Editing a nanobody against an acyl carrier protein

The target is an acyl carrier protein from Phyllobacteriaceae: MDPDTARQQIRDKITALAESLGNKADGLGDDDFIPQLDILDSAATMELIMWLEQTYGISIPDDDLTIENFGTINLIAGYVTKNG

The starting nanobody, numbered sequentially along its chain, is: QVQLQESGGGLVQAGGSLRLSCAASGSDVRNYEWTWYRQAPGKQREWVATMGPGGDTEYASSVEGRFTLSRDNAKNTVYLQMNSLKPEDTAVYYCNLQGLLDQYWGQGTQVTVSS

The predicted pose of the binder on its target:
Amino acid sequence: MDPDTARQQIRDKITALAESLGNKADGLGDDDFIPQLDILDSAATMELIMWLEQTYGISIPDDDLTIENFGTINLIAGYVTKNG
Amino acid sequence: QVQLQESGGGLVQAGGSLRLSCAASGSDVRNYEWTWYRQAPGKQREWVATMGPGGDTEYASSVEGRFTLSRDNAKNTVYLQMNSLKPEDTAVYYCNLQGLLDQYWGQGTQVTVSS
């Protein structure tokens, strides 16, 4: 998977999840720390994780659910392209 | 579950120093973003300083140059060194850890700076 394509897919999904909560993700940068932006709650974050597993055909262990792996769009894209 | 304990607050004269500690237990906290906030009576909570998981630090302009974050990973503790304290620094200081799916707040520690 091309990393630029993964970043765009992930940005689109995060934007959709944030909008469903009544939040805006305008100007979300690839290195912005998503949890600190408070645009997703924990349920939406888990929905993102499950979507990543389905979309990229990967299984994400609980021990990998960290901000070092999933805290930014760039980190998420790196994770799913390296482990997919 | 992570639990946080702040300490190091107290009464100090203007120009003095205090060191606040935020000790975490119950989880590996190296993968959290650490933030100090403060709240004076009748005011909104104010961001003070943040340490990212990689150790990068950022400070509010009102405290930059006077306050310094550091971390002891073996003790799961973040420190806020507060120098050149002013009466306007008087507040309850709160430690916050922000993870991917969770967030933890300390109970707060009072800092009072007398003129």

Every structure and binding effect described here is computed, not measured.

The first step is N31->H, in the binder's CDR1, where asparagine rests against the target's T66. The edited binder is predicted to outperform the starting design by a wide margin and becomes the current lead. Histidine keeps the T66 contact and both packs against and hydrogen-bonds to the target's E68, which the binder's P53 now also touches. The ring probably reaches a carboxylate that the shorter amide misses.

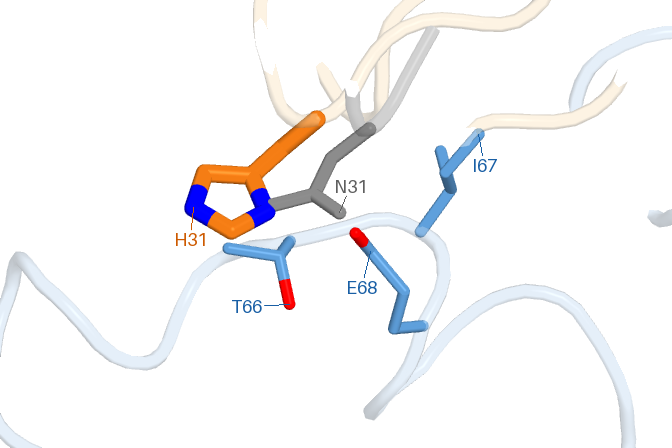
N31->H beside target T66, I67 and E68, with the old side chain gray, the new one orange and target residues blue. The close-ups each come from a single predicted structure, whose polar contacts are dashed; the text follows the consensus of the predictions, so the two can differ.

Next is L100->I in CDR3, where leucine nestles among the target's T45, L65, T66 and F70. The prediction classes this mutant as strongly affinity-reducing, so leucine stays. No reliable pose emerges, but isoleucine branches closer to the backbone and may fit this largely nonpolar patch less well.

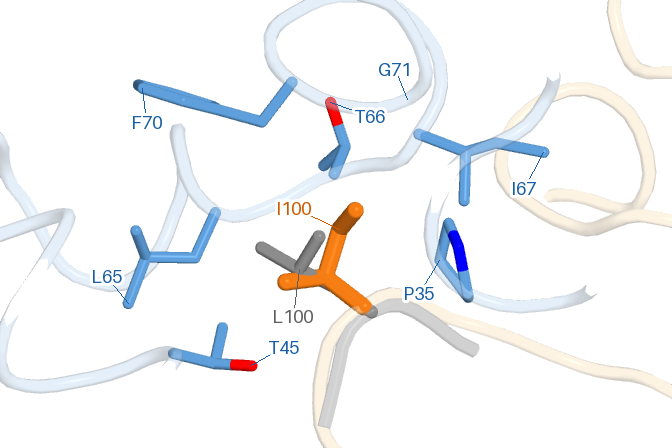
L100->I among target T45, L65, T66 and F70.

H31->N and Q98->E come together. The histidine contacts the target's T66 and E68, and the CDR3 glutamine lies against the target's F33 and P35. If the binder takes on both, engagement will likely be severely impaired, so neither is kept. The complex cannot be modelled with confidence. Undoing the histidine presumably costs something, and a charge beside two nonpolar residues may add to the loss.

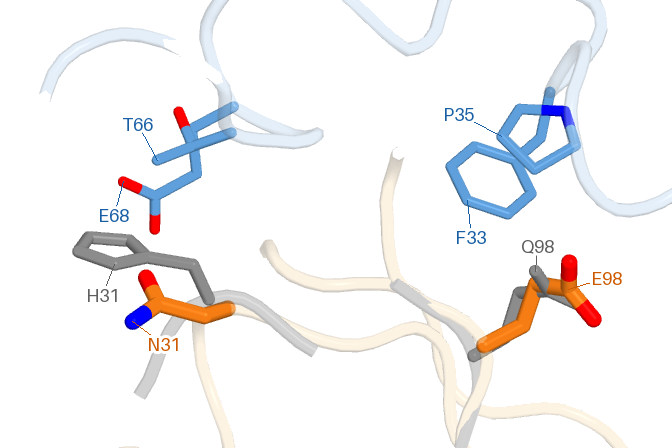
H31->N and Q98->E with target F33, P35, T66 and E68.

The next step pairs E33->L in CDR1 with G52->S in CDR2. The glutamate leans on the target's F33, while the glycine has no lasting contact. In the model, the pair seems to help binding, and both edits join H31 in the current lead. Leucine touches the target's F33, Q36 and I67. The binder's T35 gains a hydrogen bond to that Q36, while the binder's Q98 leaves F33. A nonpolar side chain plausibly suits this surface better, and S52 makes no steady contact, but the step does not separate the two edits.

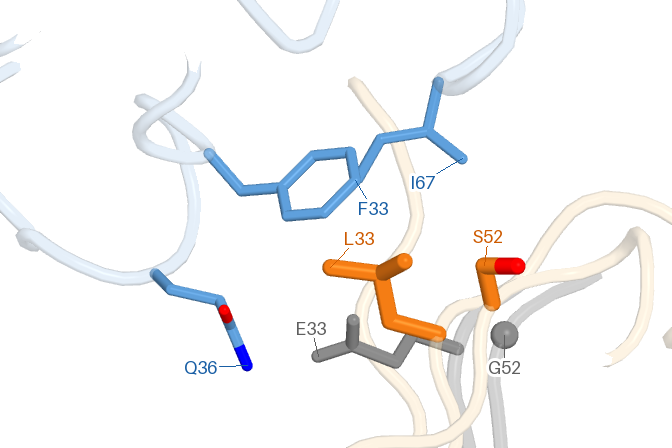
E33->L and G52->S with target F33, Q36 and I67.

G99->A adds a methyl group to a CDR3 glycine that only grazes the target's P35 and I67. Per the model, it probably lowers affinity sharply, and glycine stays. Alanine grazes the same residues, while the binder's H31 loses target T66 and its S52 gains target F33. The loop may need glycine's backbone freedom or small size.

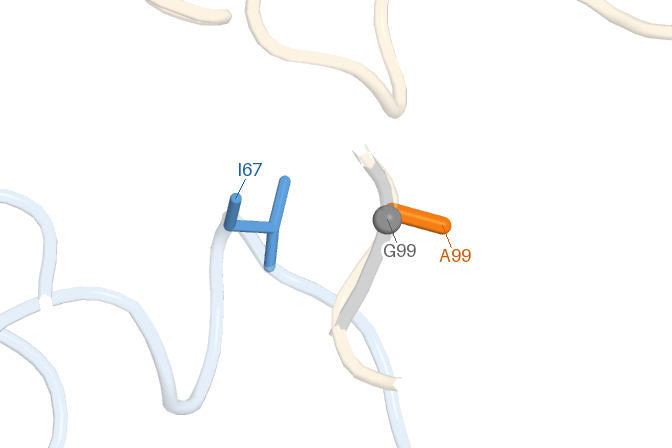
G99->A beside target I67.

H31->S shortens the residue touching the target's T66 and E68, and D102->G removes a CDR3 side chain with no stable target contact. The result is predicted to be a much looser binder than the current lead and is dropped. Serine reaches T66 but not E68. The binder's T35 loses its bond to target Q36, although its S52 and P53 pick up target F33. The missing hydrogen bonds are a likely cause, but D102->G may also contribute.

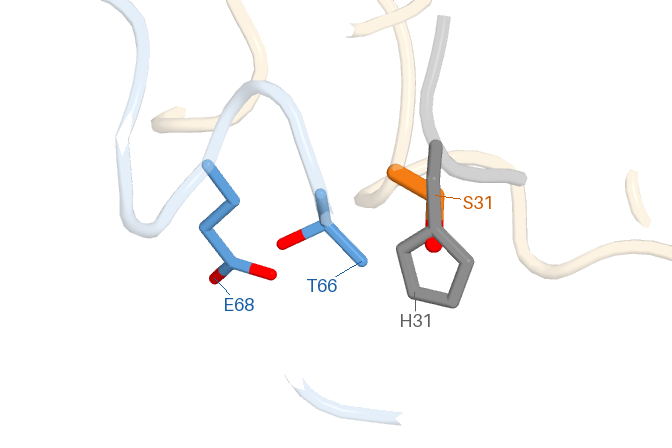
H31->S beside target T66 and E68.

L33->I swaps in an isomer of the leucine lying on the target's F33, Q36 and I67. This binder is predicted to fall far short of the current lead, which stands. Isoleucine touches the same three residues, so the contacts do not explain the loss.

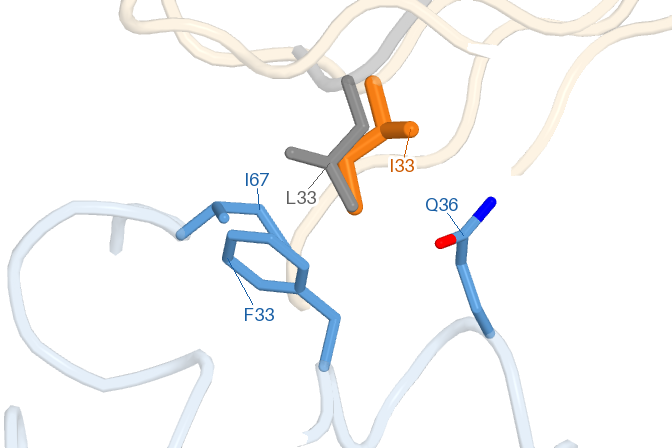
L33->I against target F33, Q36 and I67.

T50->H and P53->K both alter CDR2, where threonine brushes the target's Q36 and proline sits on its I67 and E68. The mutant is classed as reducing predicted affinity and is set aside. Histidine still only brushes Q36, and lysine keeps E68 but loses I67. The binder's L33 loses Q36 and I67 too, while its Y37 hydrogen-bonds to Q36 and its Q98 touches target F33. Lost nonpolar packing may outweigh any charge attraction to E68.

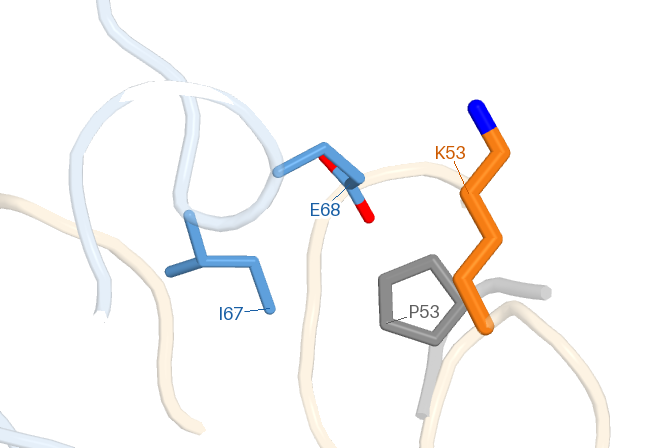
P53->K beside target I67 and E68.

L100->H puts a polar ring where leucine meets the target's T45, L65, T66 and F70. With this edit, engagement is expected to be greatly impaired, so leucine remains. The model finds no dependable pose. Histidine probably matches neither the shape nor the greasy character of the patch.

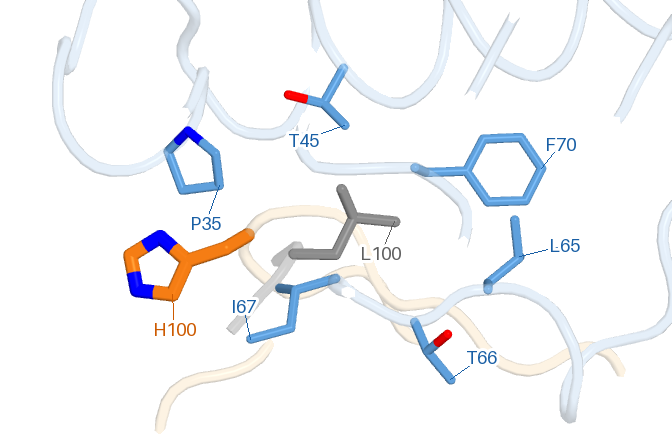
L100->H among target T45, L65, T66 and F70.

L100->E and L101->T replace that same leucine and its CDR3 neighbour, which lies along the target's helical S42, T45 and M46. The pair seems to hurt predicted binding badly and is discarded. With no trustworthy structure to inspect, a reasonable inference is that polar replacements give up hydrophobic packing, and that glutamate is costly to bury.

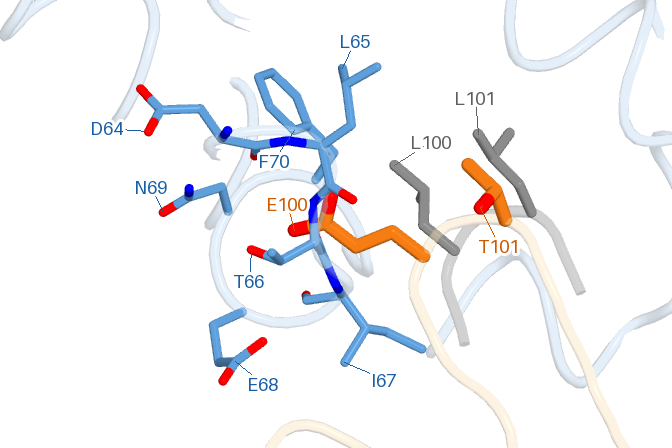
L100->E and L101->T laid onto the earlier pose, near target L65, T66, I67 and F70.

P53->Y places a large aromatic residue where proline touches the target's I67 and E68. Per the model, it probably lowers affinity, so proline stays. Tyrosine keeps both contacts and adds target F33, and the binder's L100 gains I67, but its H31 stops packing against E68. The extra bulk may disturb that histidine, offsetting the new contacts.

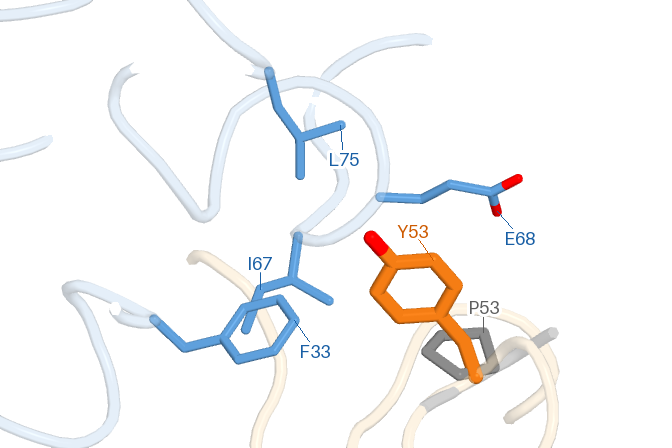
P53->Y with target F33, I67, E68 and L75.

T50->S and P53->L change the threonine skimming the target's Q36 and the proline on its I67 and E68. The resulting binder is computed to be far looser than the current lead and is not kept. Serine hydrogen-bonds to Q36 and leucine retains proline's partners, but the binder's L33 loses I67. Proline's compact, rigid ring may help its neighbours settle, though either edit could be responsible.

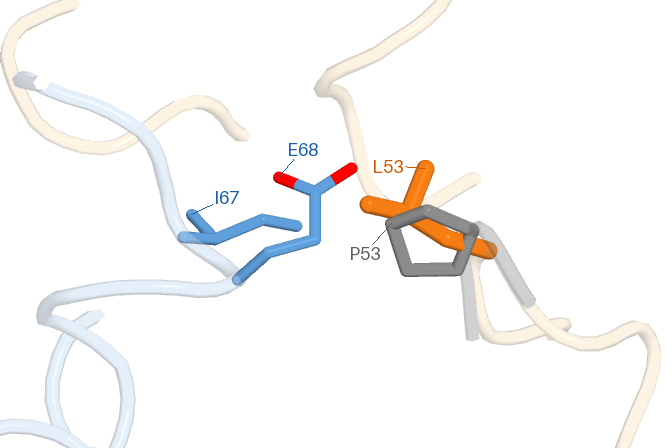
P53->L beside target I67 and E68.

L100->I returns, now in a binder carrying L33 and S52, with the old leucine still on the target's T45, L65, T66 and F70. It is predicted to underperform the current lead, and leucine stays. This time there is a pose, in which isoleucine keeps L65, T66 and F70 but trades T45 for target I67. Leucine's shape seems better suited to spanning the patch.

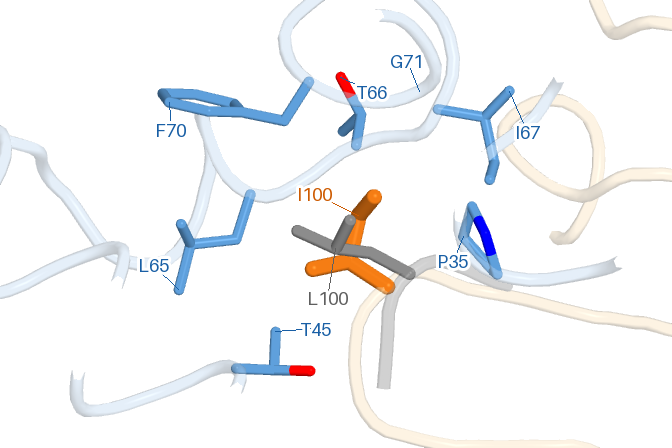
L100->I among target T45, L65, T66, I67 and F70.

L33->E and L101->F replace two leucines, the first on the target's F33, Q36 and I67, the second on its S42, T45 and M46. The prediction rates the mutant strongly affinity-reducing, and both edits are dropped. The binder shifts, with phenylalanine against the target's I34, L40, T45 and L48. Glutamate holds no steady contact, and the binder's T35 loses its bond to Q36. The larger ring may pull the binder out of place just as CDR1 loses its hold.

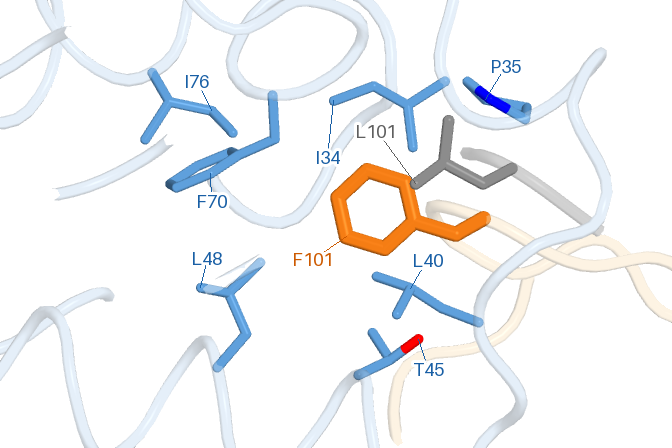
L101->F near target I34, L40, T45 and L48, with the old binder laid onto the new pose.

H31->Q and G99->E alter the histidine on the target's T66 and E68 and the glycine near its P35 and I67. If the binder adopts them, engagement is expected to suffer heavily, so the current lead stands. Glutamine only grazes I67 and E68, and glutamate adds no contact. The binder's T35 loses its bond to target Q36, its P53 leaves I67, and its S52 and P53 touch target F33. Losing the hydrogen bonds to E68 and Q36 probably matters, whichever edit is responsible.

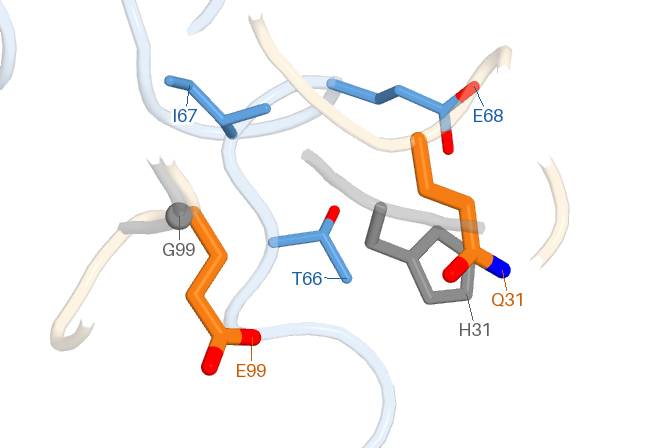
H31->Q and G99->E with target T66, I67 and E68.

L33->G removes the side chain covering the target's F33, Q36 and I67. It seems to hurt modelled binding greatly, and leucine is retained. Glycine scarcely reaches I67, and the binder's T35 no longer bonds to Q36. This single edit suggests that leucine both supplies packing and supports the nearby hydrogen bond.

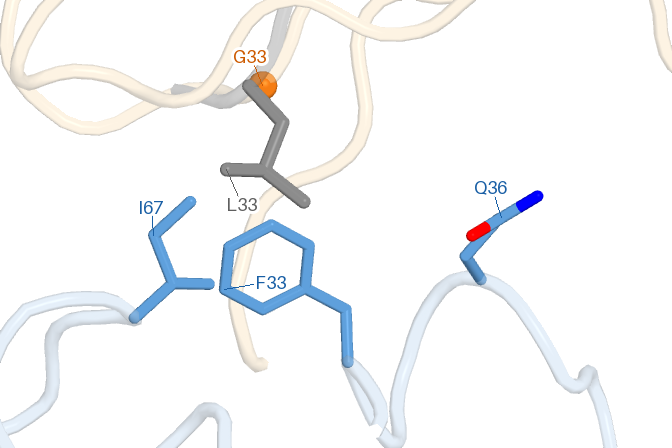
L33->G with target F33, Q36 and I67.

L33->Q makes that same position polar, while G99->R puts a long, charged side chain where glycine skims the target's P35 and I67. According to the model, the pair probably lowers affinity steeply, and neither is carried forward. No convincing pose results. Lost packing and a crowded CDR3 are both plausible causes.

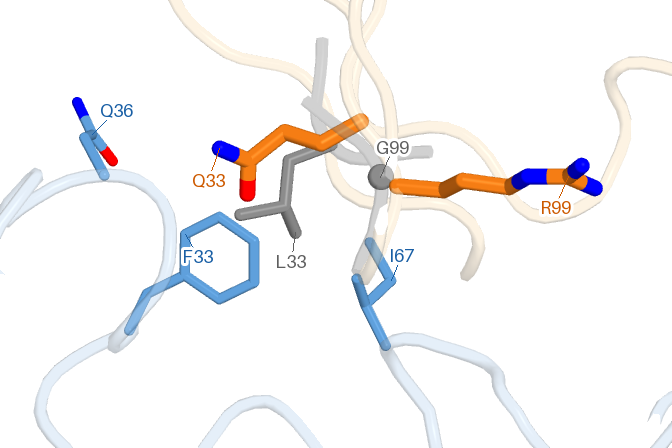
L33->Q and G99->R with target F33, Q36 and I67.

L33->S and G99->Y again replace the leucine on the target's F33, Q36 and I67 and the glycine near its P35 and I67. This binder is predicted to be much looser than the current lead and is rejected. Its placement is uncertain, but serine may be too small and polar, and tyrosine too bulky.

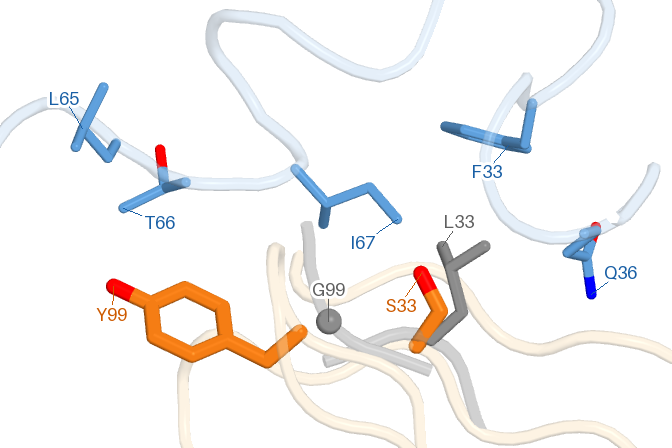
L33->S and G99->Y laid onto the earlier pose, near target F33, Q36, L65, T66 and I67.

L33->M puts a flexible, unbranched nonpolar chain where leucine meets the target's F33, Q36 and I67. The binder is predicted to underperform the current lead, so leucine stays. Methionine keeps F33 and I67 but loses Q36, suggesting that it suits the surface chemically but covers it less fully.

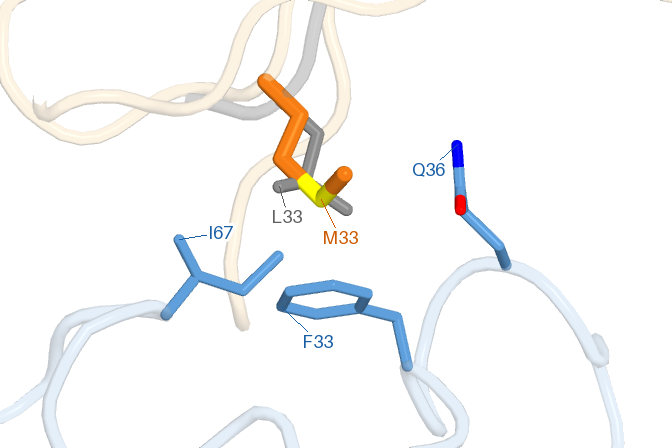
L33->M against target F33, Q36 and I67.

The best design carries N31->H, E33->L and G52->S. It is predicted to bind far better than the start, with moderate confidence in its modelled interface: QVQLQESGGGLVQAGGSLRLSCAASGSDVRHYLWTWYRQAPGKQREWVATMSPGGDTEYASSVEGRFTLSRDNAKNTVYLQMNSLKPEDTAVYYCNLQGLLDQYWGQGTQVTVSS

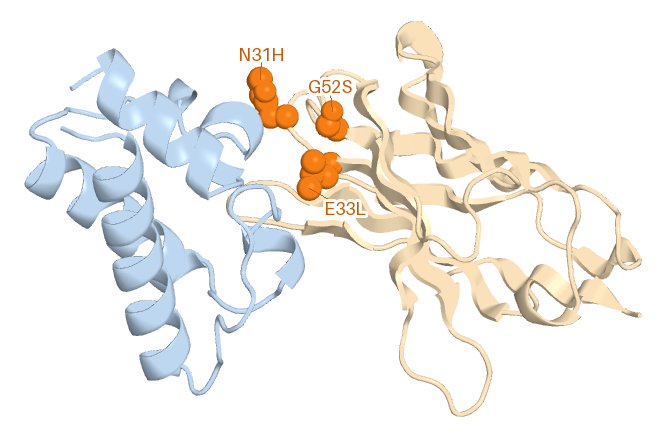
The final complex, with the target pale blue, the binder pale orange and the side chains that differ from the start as orange spheres.

Against this target, the predictions favor closely fitted nonpolar side chains supported by hydrogen bonds. In the binder's CDR3, L100 covers the target's T45, L65, T66 and F70, L101 lies along its S42, T45 and M46, and Q98 rests on its P35, though positions 98 and 101 are tested only in paired edits. In CDR1, the predictions favor histidine at 31 to hydrogen-bond with target E68, and leucine at 33 to cover target F33, Q36 and I67, with the binder's T35 bonding to Q36. They also favor compact residues nearby, proline at binder position 53 and glycine at 99. The value of the binder's S52 on its own is unknown.

The changes to avoid, by these predictions, are polar or charged replacements for the three leucines, added bulk at 53, and even a methyl group at 99. Nonpolar character alone is not enough, since isoleucine falls short of leucine at both 33 and 100.